Biochemist: Arginine stands out on this target, the protein component of ribonuclease P from Burkholderiaceae. The binder is an antibody Fv, with each chain numbered sequentially.

The target is: MGPHAYPKAARLTKTDEFSSVFALRPVRRSRHFVLYVRANGHPQARLGVVIGKKFAKRAVERNLIKRQCRELFRLRQPSLGGRDVLIRLHAKFPRQDVPTVAAFKRICREELSHLFEIATRPLPAPPAPSAPAPTVSAPAAAGGTP

The starting antibody is: VH: QVQLQESGPGLVAPSQSLSITCTVSGFSLTDYDVNWVRQPPGKGLEWLGMIQAEGYTYYNSALKSRLSISKDNSKSQVFLKMNSLHTDDTARYYCARNKEEYIAYWGQGTTVTVSS VL: DIVLTQSPASLSASVGETVTITCRASGNLYYTVAWYQQKQGKSPQLLVYYADRLEDGVPSRFSGSGSGTQYSLKINSLQPDDFGSYYCQHYDDRTTFGGGTKLEIK

A model of the two together, with the target as the first chain:
């Protein structure tokens, strides 16, 4: 993927921008990743990827995750317009689940492809203000003595 | 400790409306999603719907026209309303809280019998 | 909507046996599967989430597995307390439960 396929304007890079997205509830979790999405008020979609070394110790693993996120983001760019998308690694891959780099890549691609599909779903309209609780009387019949 | 407790009418006539209140404690409704699930006698679990922490609602497609879920965050209460009851709406009704996207905490349930 | 088909619908087994309950889906679930145990007269309790993650406090003789459209719950060395009903759940914007499996003492 060339440098122009992931322009600077499509990157979440500022601390305030990351903190703002992290204040949101996650939209969805997979076994190893968390998806955050918010409307950003602009036509340009933006991507952030957060990978703690404690969850992926090898640089090849971290770089593979980043590359897959960027590819999936680019492929879905027309459907992601107006959104900030953050992917965060939140769990280790147990060695028995990923005995090879190919297995690691396949599992990551499967999970991330699903999360990026979810990221393209329509953002819900803000909920209407909560209505007051319905006024309901307790049923009088519940007071009968056996 | 996370607790959910359902309170409902027990016996309701057909064609009437059902209203059940779920009172929660140990967490804020502004932080967690709450589901409604029912179980007819001797049968399996049927998801009815959910209200998210943010207030968005999702419903079982087959029952959507008869269901309404709302909440009062300040009173720690979630409400289920079901219109046009039939005898096959007889079931134990649970409210249940998500941990993340999956249900982790269940109320004890309240039995509703729809009979004339 | 995703349809879950749980099998078997009922199962008889002896204490000490190993049993497996299967949940098949009409589409890829991407590991968004939970398993619940319900003892007679009680509320359901979470056993497994994310297809293979054990909830805190659940004995290690329970395990989940699967991918794609097929997921399983395995119970090794059945104990008397394990008899009851078991349900799989797919969780998305809308939730679906499997039809249940009743596990009875032989």
């Amino acid at each position: 993927m060339g440098p122009h396929a992931y322009p600077k304007a499509a990157r979440l890079t500022k601390t305030d921008e990351f903190s703002s997205v992290f204040a949101l509830r996650p939209v969805r979790r997979s076994r190893h990743f968390v998806l955050y999405v918010r409307a950003n008020g602009h036509p340009q979609a933006r991507l952030g990827v957060v990978i703690g070394k404690k969850f992926a110790k090898r640089a090849v693993e971290r770089n593979l995750i980043k590359r897959q996120c960027r590819e999936l983001f680019r492929l879905r760019q027309p459907s992601l317009g107006g959104r900030d998308v953050l992917i965060r690694l939140h769990a280790k891959f147990p060695r028995q689940d990923v005995p090879t780099v190919a297995a690691f890549k396949r599992i990551c691609r499967e999970e991330l492809s699903h999360l990026f599909e979810i990221a393209t779903r329509p953002l819900p309209a803000p909920p209407a203000p909560s209505a007051p609780a319905p006024t309901v009387s307790a049923p009088a019949a519940a007071g009968g003595t056996p | 400790q996370v607790q959910l407790q359902e309170s409902g009418p027990g016996l309701v006539a057909p064609s009437q409306s059902l209203s059940i209140t779920c009172t929660v404690s140990g967490f804020s409704l502004t932080d967690y999603d709450v589901n409604w699930v029912r179980q007819p006698p001797g049968k399996g679990l049927e998801w009815l719907g959910m209200i998210q922490a943010e207030g968005y609602t999702y419903y079982n497609s087959a029952l959507k026209s008869r269901l309404s879920i709302s909440k009062d965050n300040s009173k720690s209460q979630v409400f289920l309303k079901m219109n046009s009851l039939h005898t096959d709406d007889t079931a134990r009704y649970y409210c249940a809280r998500n941990k993340e996207e999956y249900i982790a905490y269940w109320g004890q349930g309240t039995t509703v019998t729809v009979s004339s | 909507d995703i349809v879950l088909t749980q099998s078997p619908a009922s199962l008889s087994a002896s204490v000490g046996e190993t049993v497996t309950i299967t949940c098949r889906a009409s589409g890829n679930l991407y590991y968004t599967v939970a398993w619940y145990q319900q003892k007679q007269g009680k509320s359901p309790q979470l056993l497994v989430y994310y297809a293979d993650r054990l909830e805190d406090g659940v004995p290690s003789r329970f395990s989940g597995s699967g991918s794609g459209t097929q997921y399983s719950l395995k119970i090794n060395s059945l104990q008397p307390d394990d008899f009851g009903s078991y349900y799989c759940q797919h969780y998305d914007d809308r939730t679906t439960f499997g039809g249940g499996t009743k596990l009875e003492i032989k």

How do they meet?

Structural biologist: Target R25 pairs with heavy-chain D33 and E54, R29 with heavy-chain E100, R31 with light-chain D52, and R28 and R121 with light-chain D92. Heavy-chain Y56 lies along the target's proline-rich stretch from P124 to P127. Every structure and effect here comes from a computed prediction, with nothing measured in a lab.

Biochemist: What does D to Y at light-chain position 93 do?

Structural biologist: It is predicted to diminish binding. D93, in CDR-L3, forms a salt bridge with target R121, and the mutant cannot be placed reliably on the target. Losing the negative charge is a plausible cause. The starting antibody remains our template, the design that each edit builds on.

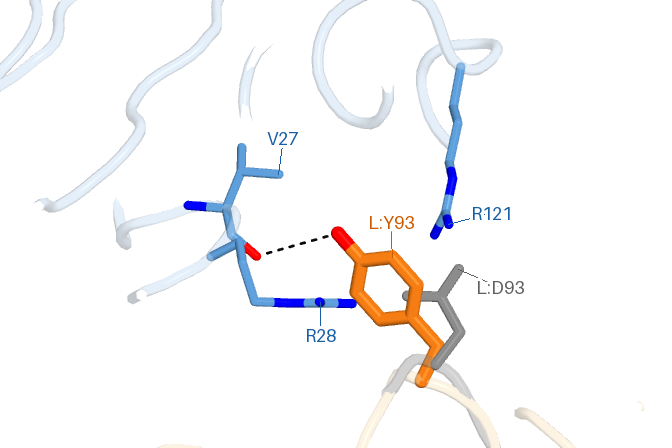
D to Y at light-chain position 93, with the old side chain gray, the new one orange, and target V27, R28 and R121 blue. Throughout, dashed lines are the polar contacts of just the one model drawn; only those that persist from model to model count as bonds in the text.

Biochemist: And E to Y at heavy-chain position 101?

Structural biologist: Predicted affinity falls. E101, in CDR-H3, rests against target R28 and R29 and hydrogen-bonds to the R29 backbone. Tyrosine leaves the docking uncertain, perhaps because a flexible acid suits these arginines better than a bulky neutral ring. E101 stays.

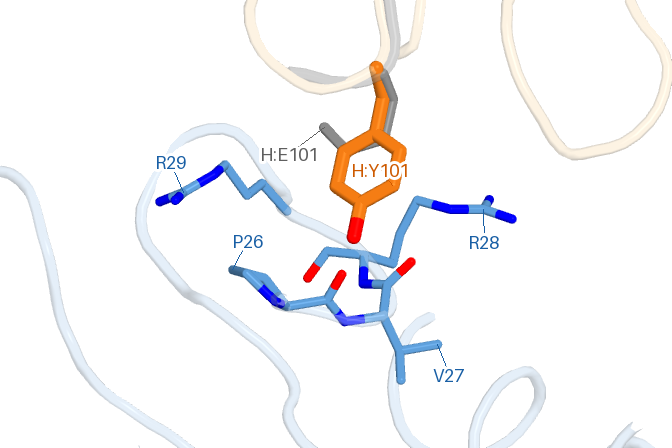
E to Y at heavy-chain position 101, overlaid on the template's pose beside target P26 to R29.

Biochemist: What about Y to F at light-chain position 50?

Structural biologist: That is predicted to boost binding. In CDR-L2, Y50 contacts target R29, whereas F50 lies against R29, S30 and R31. Heavy-chain E101 also gains a salt bridge with R29. Removing the hydroxyl may let the ring settle more closely along this segment. This mutant becomes the template.

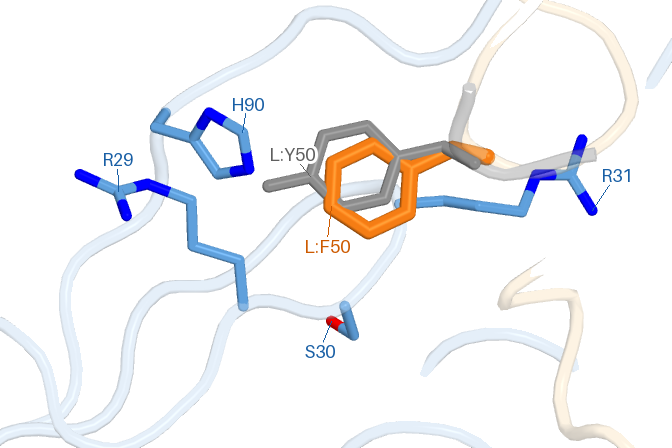
Y to F at light-chain position 50, with target R29, S30, R31 and H90.

Biochemist: How does R to S at light-chain position 53 fare?

Structural biologist: It is predicted to be strongly deleterious. Although this CDR-L2 arginine sits near the like charge of target R31, in the template it packs against that residue and hydrogen-bonds to its backbone and to target H32. Serine yields no dependable pose and is probably too short to replace those contacts, so R53 is retained.

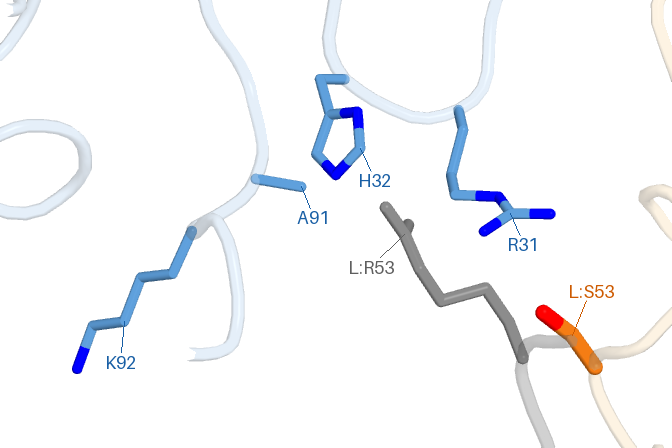
R to S at light-chain position 53, with target R31, H32, A91 and K92.

Biochemist: Suppose the light chain takes D to S at position 52 and D to W at position 92?

Structural biologist: Predicted affinity falls sharply. The edits remove the salt bridges from D52 to target R31 and from D92, in CDR-L3, to target R28 and R121. No trustworthy arrangement emerges. Lost charge or added bulk could be responsible, but neither edit can be singled out, and both are dropped.

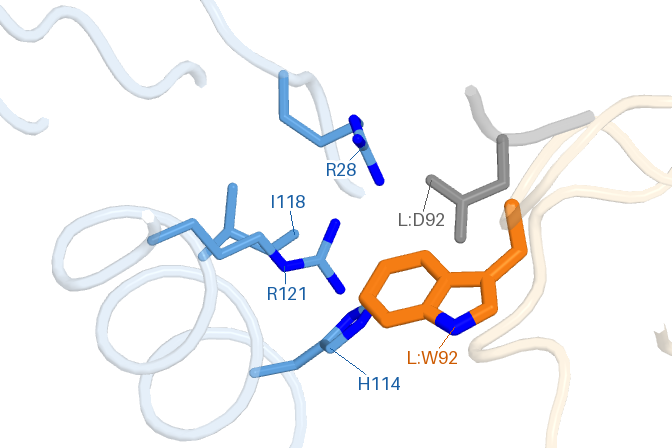
D to W at light-chain position 92, overlaid on the template's pose beside target R28, H114, I118 and R121.

Biochemist: And R to Q at position 53 with D to Y at position 92, both in the light chain?

Structural biologist: Together they are predicted to diminish binding greatly. The mutant gives up the arginine lying against target R31 and H32, along with the acid pairing with R28 and R121. Its placement is too uncertain to show what the replacements do, and the template stands.

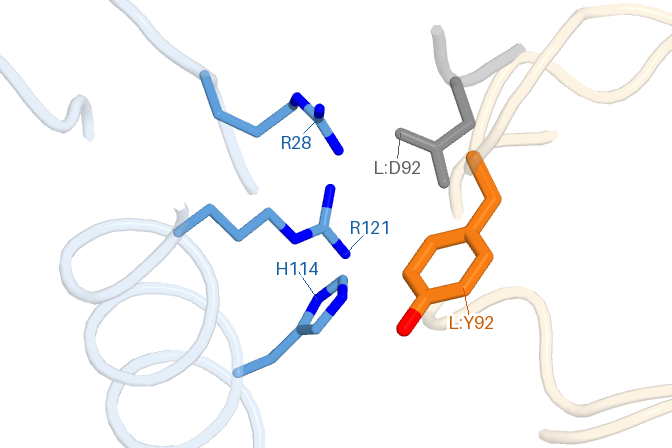
D to Y at light-chain position 92, overlaid on the template's pose beside target R28, H114 and R121.

Biochemist: What happens with Y to D at light-chain position 30?

Structural biologist: A large fall in affinity is predicted. Y30, in CDR-L1, leans on H114 in a target helix, and with aspartate the complex has no convincing pose. This spot seems to prefer a ring's broad surface to a small acid, despite the target's many arginines. Y30 stays.

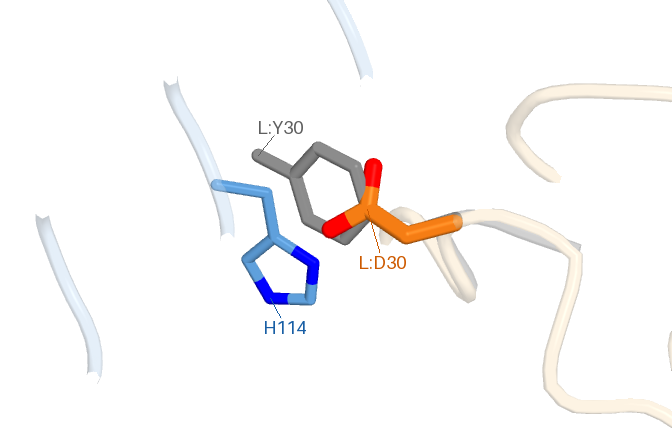
Y to D at light-chain position 30, overlaid on the template's pose beside target H114.

Biochemist: And T to Y at light-chain position 32?

Structural biologist: Predicted affinity rises. T32, also in CDR-L1, makes no consistent contact. Tyrosine reaches target R28, R29, S30 and H114 and hydrogen-bonds to the R29 backbone as the antibody shifts. It appears to fill space that threonine cannot reach. Y32 joins F50 in the template.

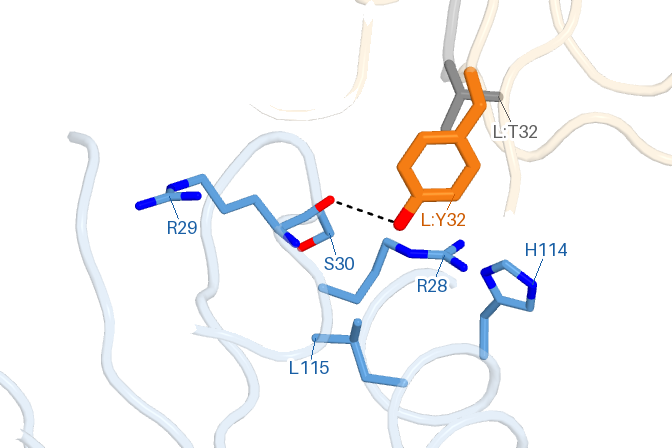
T to Y at light-chain position 32, with target R28, R29, S30, H114 and L115.

Biochemist: How about Y to W at position 30 plus R to D at position 53 in the light chain?

Structural biologist: The pair is predicted to be highly deleterious. In the template, Y30 meets target H114 and R53 meets target R31, while the mutant has no reliable docking. An acid facing R31 looks attractive by charge alone, but it may sacrifice packing, or tryptophan may fit poorly. Neither edit is kept.

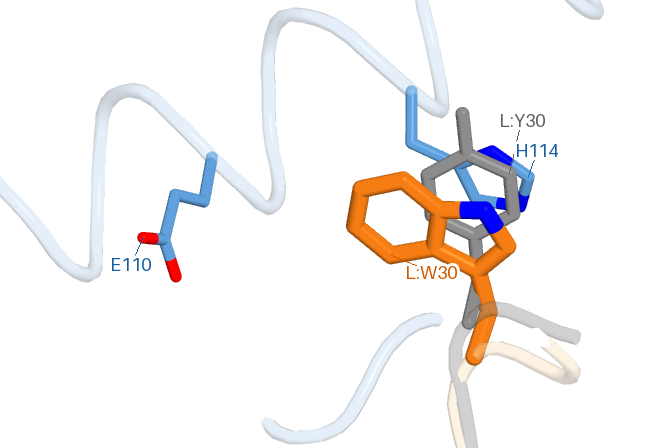
Y to W at light-chain position 30, with target E110 and H114.

Biochemist: What does Y to K at light-chain position 32 do?

Structural biologist: It is predicted to diminish binding severely. Lysine preserves the hydrogen bond to the target R29 backbone, but loses the ring's packing and brings positive charge near target R28. The antibody moves, heavy-chain Q52 meets target R25, and light-chain D92 loses its salt bridge with R121. The hydrogen bond alone seems insufficient, so Y32 remains.

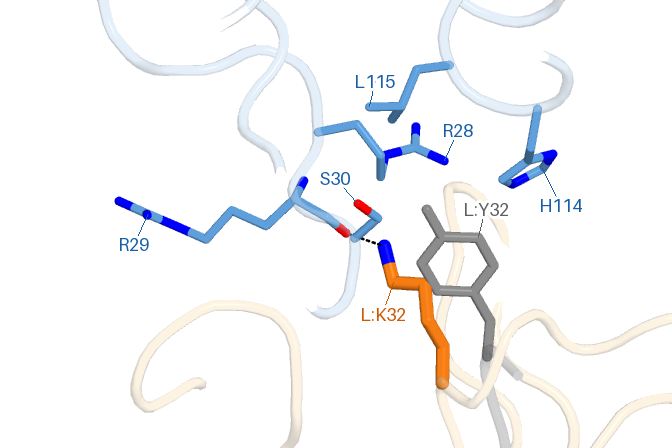
Y to K at light-chain position 32, with target R28, R29, S30, H114 and L115.

Biochemist: And light-chain N to S at position 28 with Y to H at position 30?

Structural biologist: That combination is predicted to be neutral. In CDR-L1, N28 only grazes target E110, and serine has no lasting contact. Histidine still lies against target H114, consistent with a smaller ring sufficing. As the pose adjusts, heavy-chain framework F79 picks up target P134, while light-chain Y32 stops packing against R29. The template is unchanged.

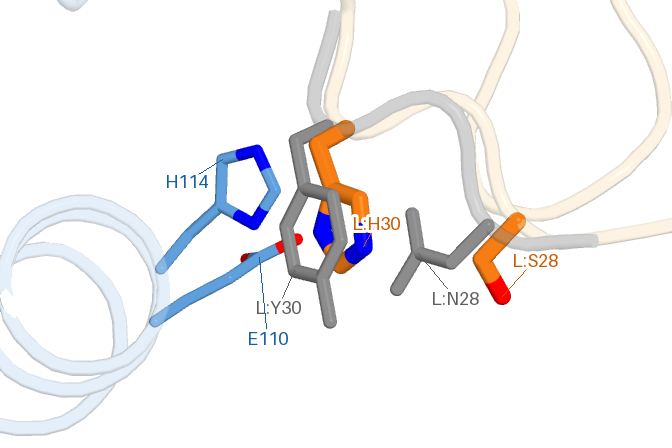
N to S at light-chain position 28 and Y to H at position 30, with target E110 and H114.

Biochemist: What about Y to F at light-chain position 31?

Structural biologist: Predicted affinity holds about steady. Either ring at this CDR-L1 position rests on target R31, though the pose shifts, so the hydroxyl seems dispensable here. The template keeps Y31.

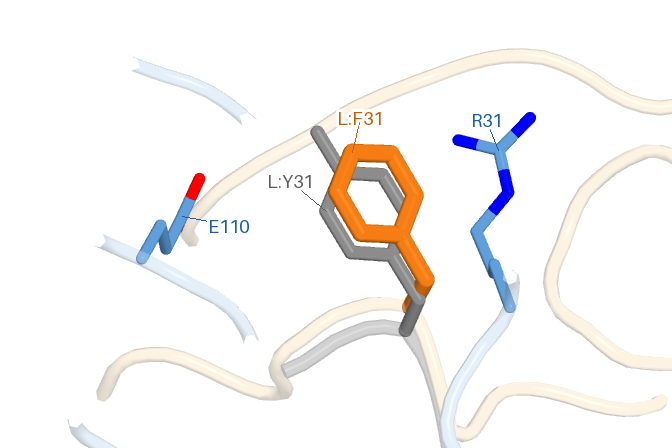
Y to F at light-chain position 31, with target R31 and E110.

Biochemist: How does D to P at light-chain position 52 fare?

Structural biologist: It is predicted to be deleterious. The salt bridge with target R31 gives way to a glancing contact. The antibody repositions and light-chain R53 no longer sits near the charge of R31, but that apparently fails to compensate. Proline may also constrain the loop. D52 stays.

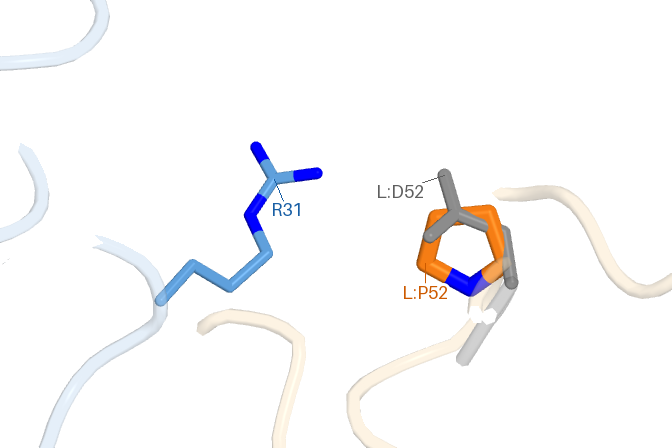
D to P at light-chain position 52, with target R31.

Biochemist: And E to Q at heavy-chain position 54 with D to L at light-chain position 92?

Structural biologist: This mutant is predicted to be beneficial and becomes the template. In CDR-H2, Q54 packs against target R25 in place of a salt bridge. L92 trades the salt bridges with target R28 and R121 for a hydrogen bond from its own backbone to R28. In the shifted pose, R28 pairs with heavy-chain E101 instead of light-chain D93 and bonds to the light-chain Y91 backbone, while light-chain D52 nears the like charge of target D97. The reorganization around R28 may offset the lost charges, but neither edit can take the credit alone.

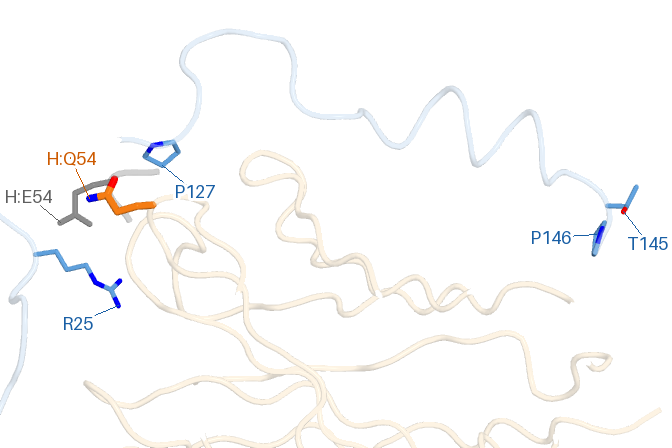
E to Q at heavy-chain position 54, with target R25, P127, T145 and P146.

Biochemist: Which design comes out best overall?

Structural biologist: The one carrying heavy-chain Q54 and light-chain Y32, F50 and L92. Its predicted binding is far better than the starting antibody's, though confidence in the interface is moderate.

Its sequence is: VH: QVQLQESGPGLVAPSQSLSITCTVSGFSLTDYDVNWVRQPPGKGLEWLGMIQAQGYTYYNSALKSRLSISKDNSKSQVFLKMNSLHTDDTARYYCARNKEEYIAYWGQGTTVTVSS VL: DIVLTQSPASLSASVGETVTITCRASGNLYYYVAWYQQKQGKSPQLLVYFADRLEDGVPSRFSGSGSGTQYSLKINSLQPDDFGSYYCQHYLDRTTFGGGTKLEIK

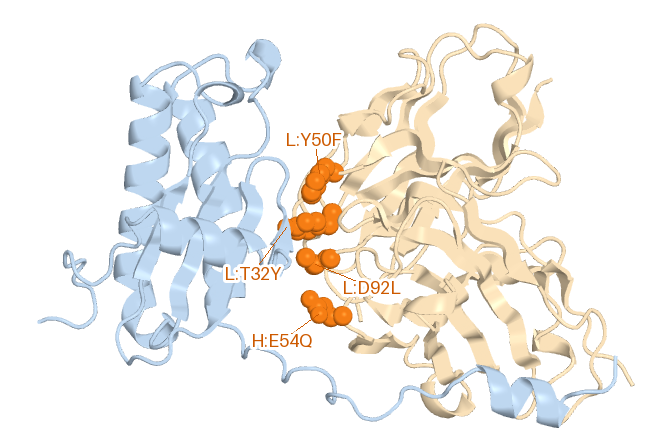
The whole final complex, with the target pale blue, the antibody pale orange, and side chains that differ from the start as orange spheres.

Biochemist: So what does this target want from a binder?

Structural biologist: The predictions favor aromatic rings along target R28 to R31 and H114: light-chain Y32 and F50, supported by rings at positions 30 and 31. Heavy-chain Y56 covers the proline-rich stretch and D33 pairs with target R25, although no edit tests either.

They also favor acids at heavy-chain 101 and light-chain 52 and 93, facing target R28, R31 and R121 respectively, and arginine at light-chain 53 despite its like-charged neighbor. Some salt bridges are expendable, since glutamine at heavy-chain 54 and leucine at light-chain 92 are favored together.

They argue against tyrosine at heavy-chain 101 and, in the light chain, aspartate at 30, lysine at 32, proline at 52, serine at 53 and tyrosine at 93. Large aromatics at light-chain 92 are also suspect, though that evidence comes only from paired edits.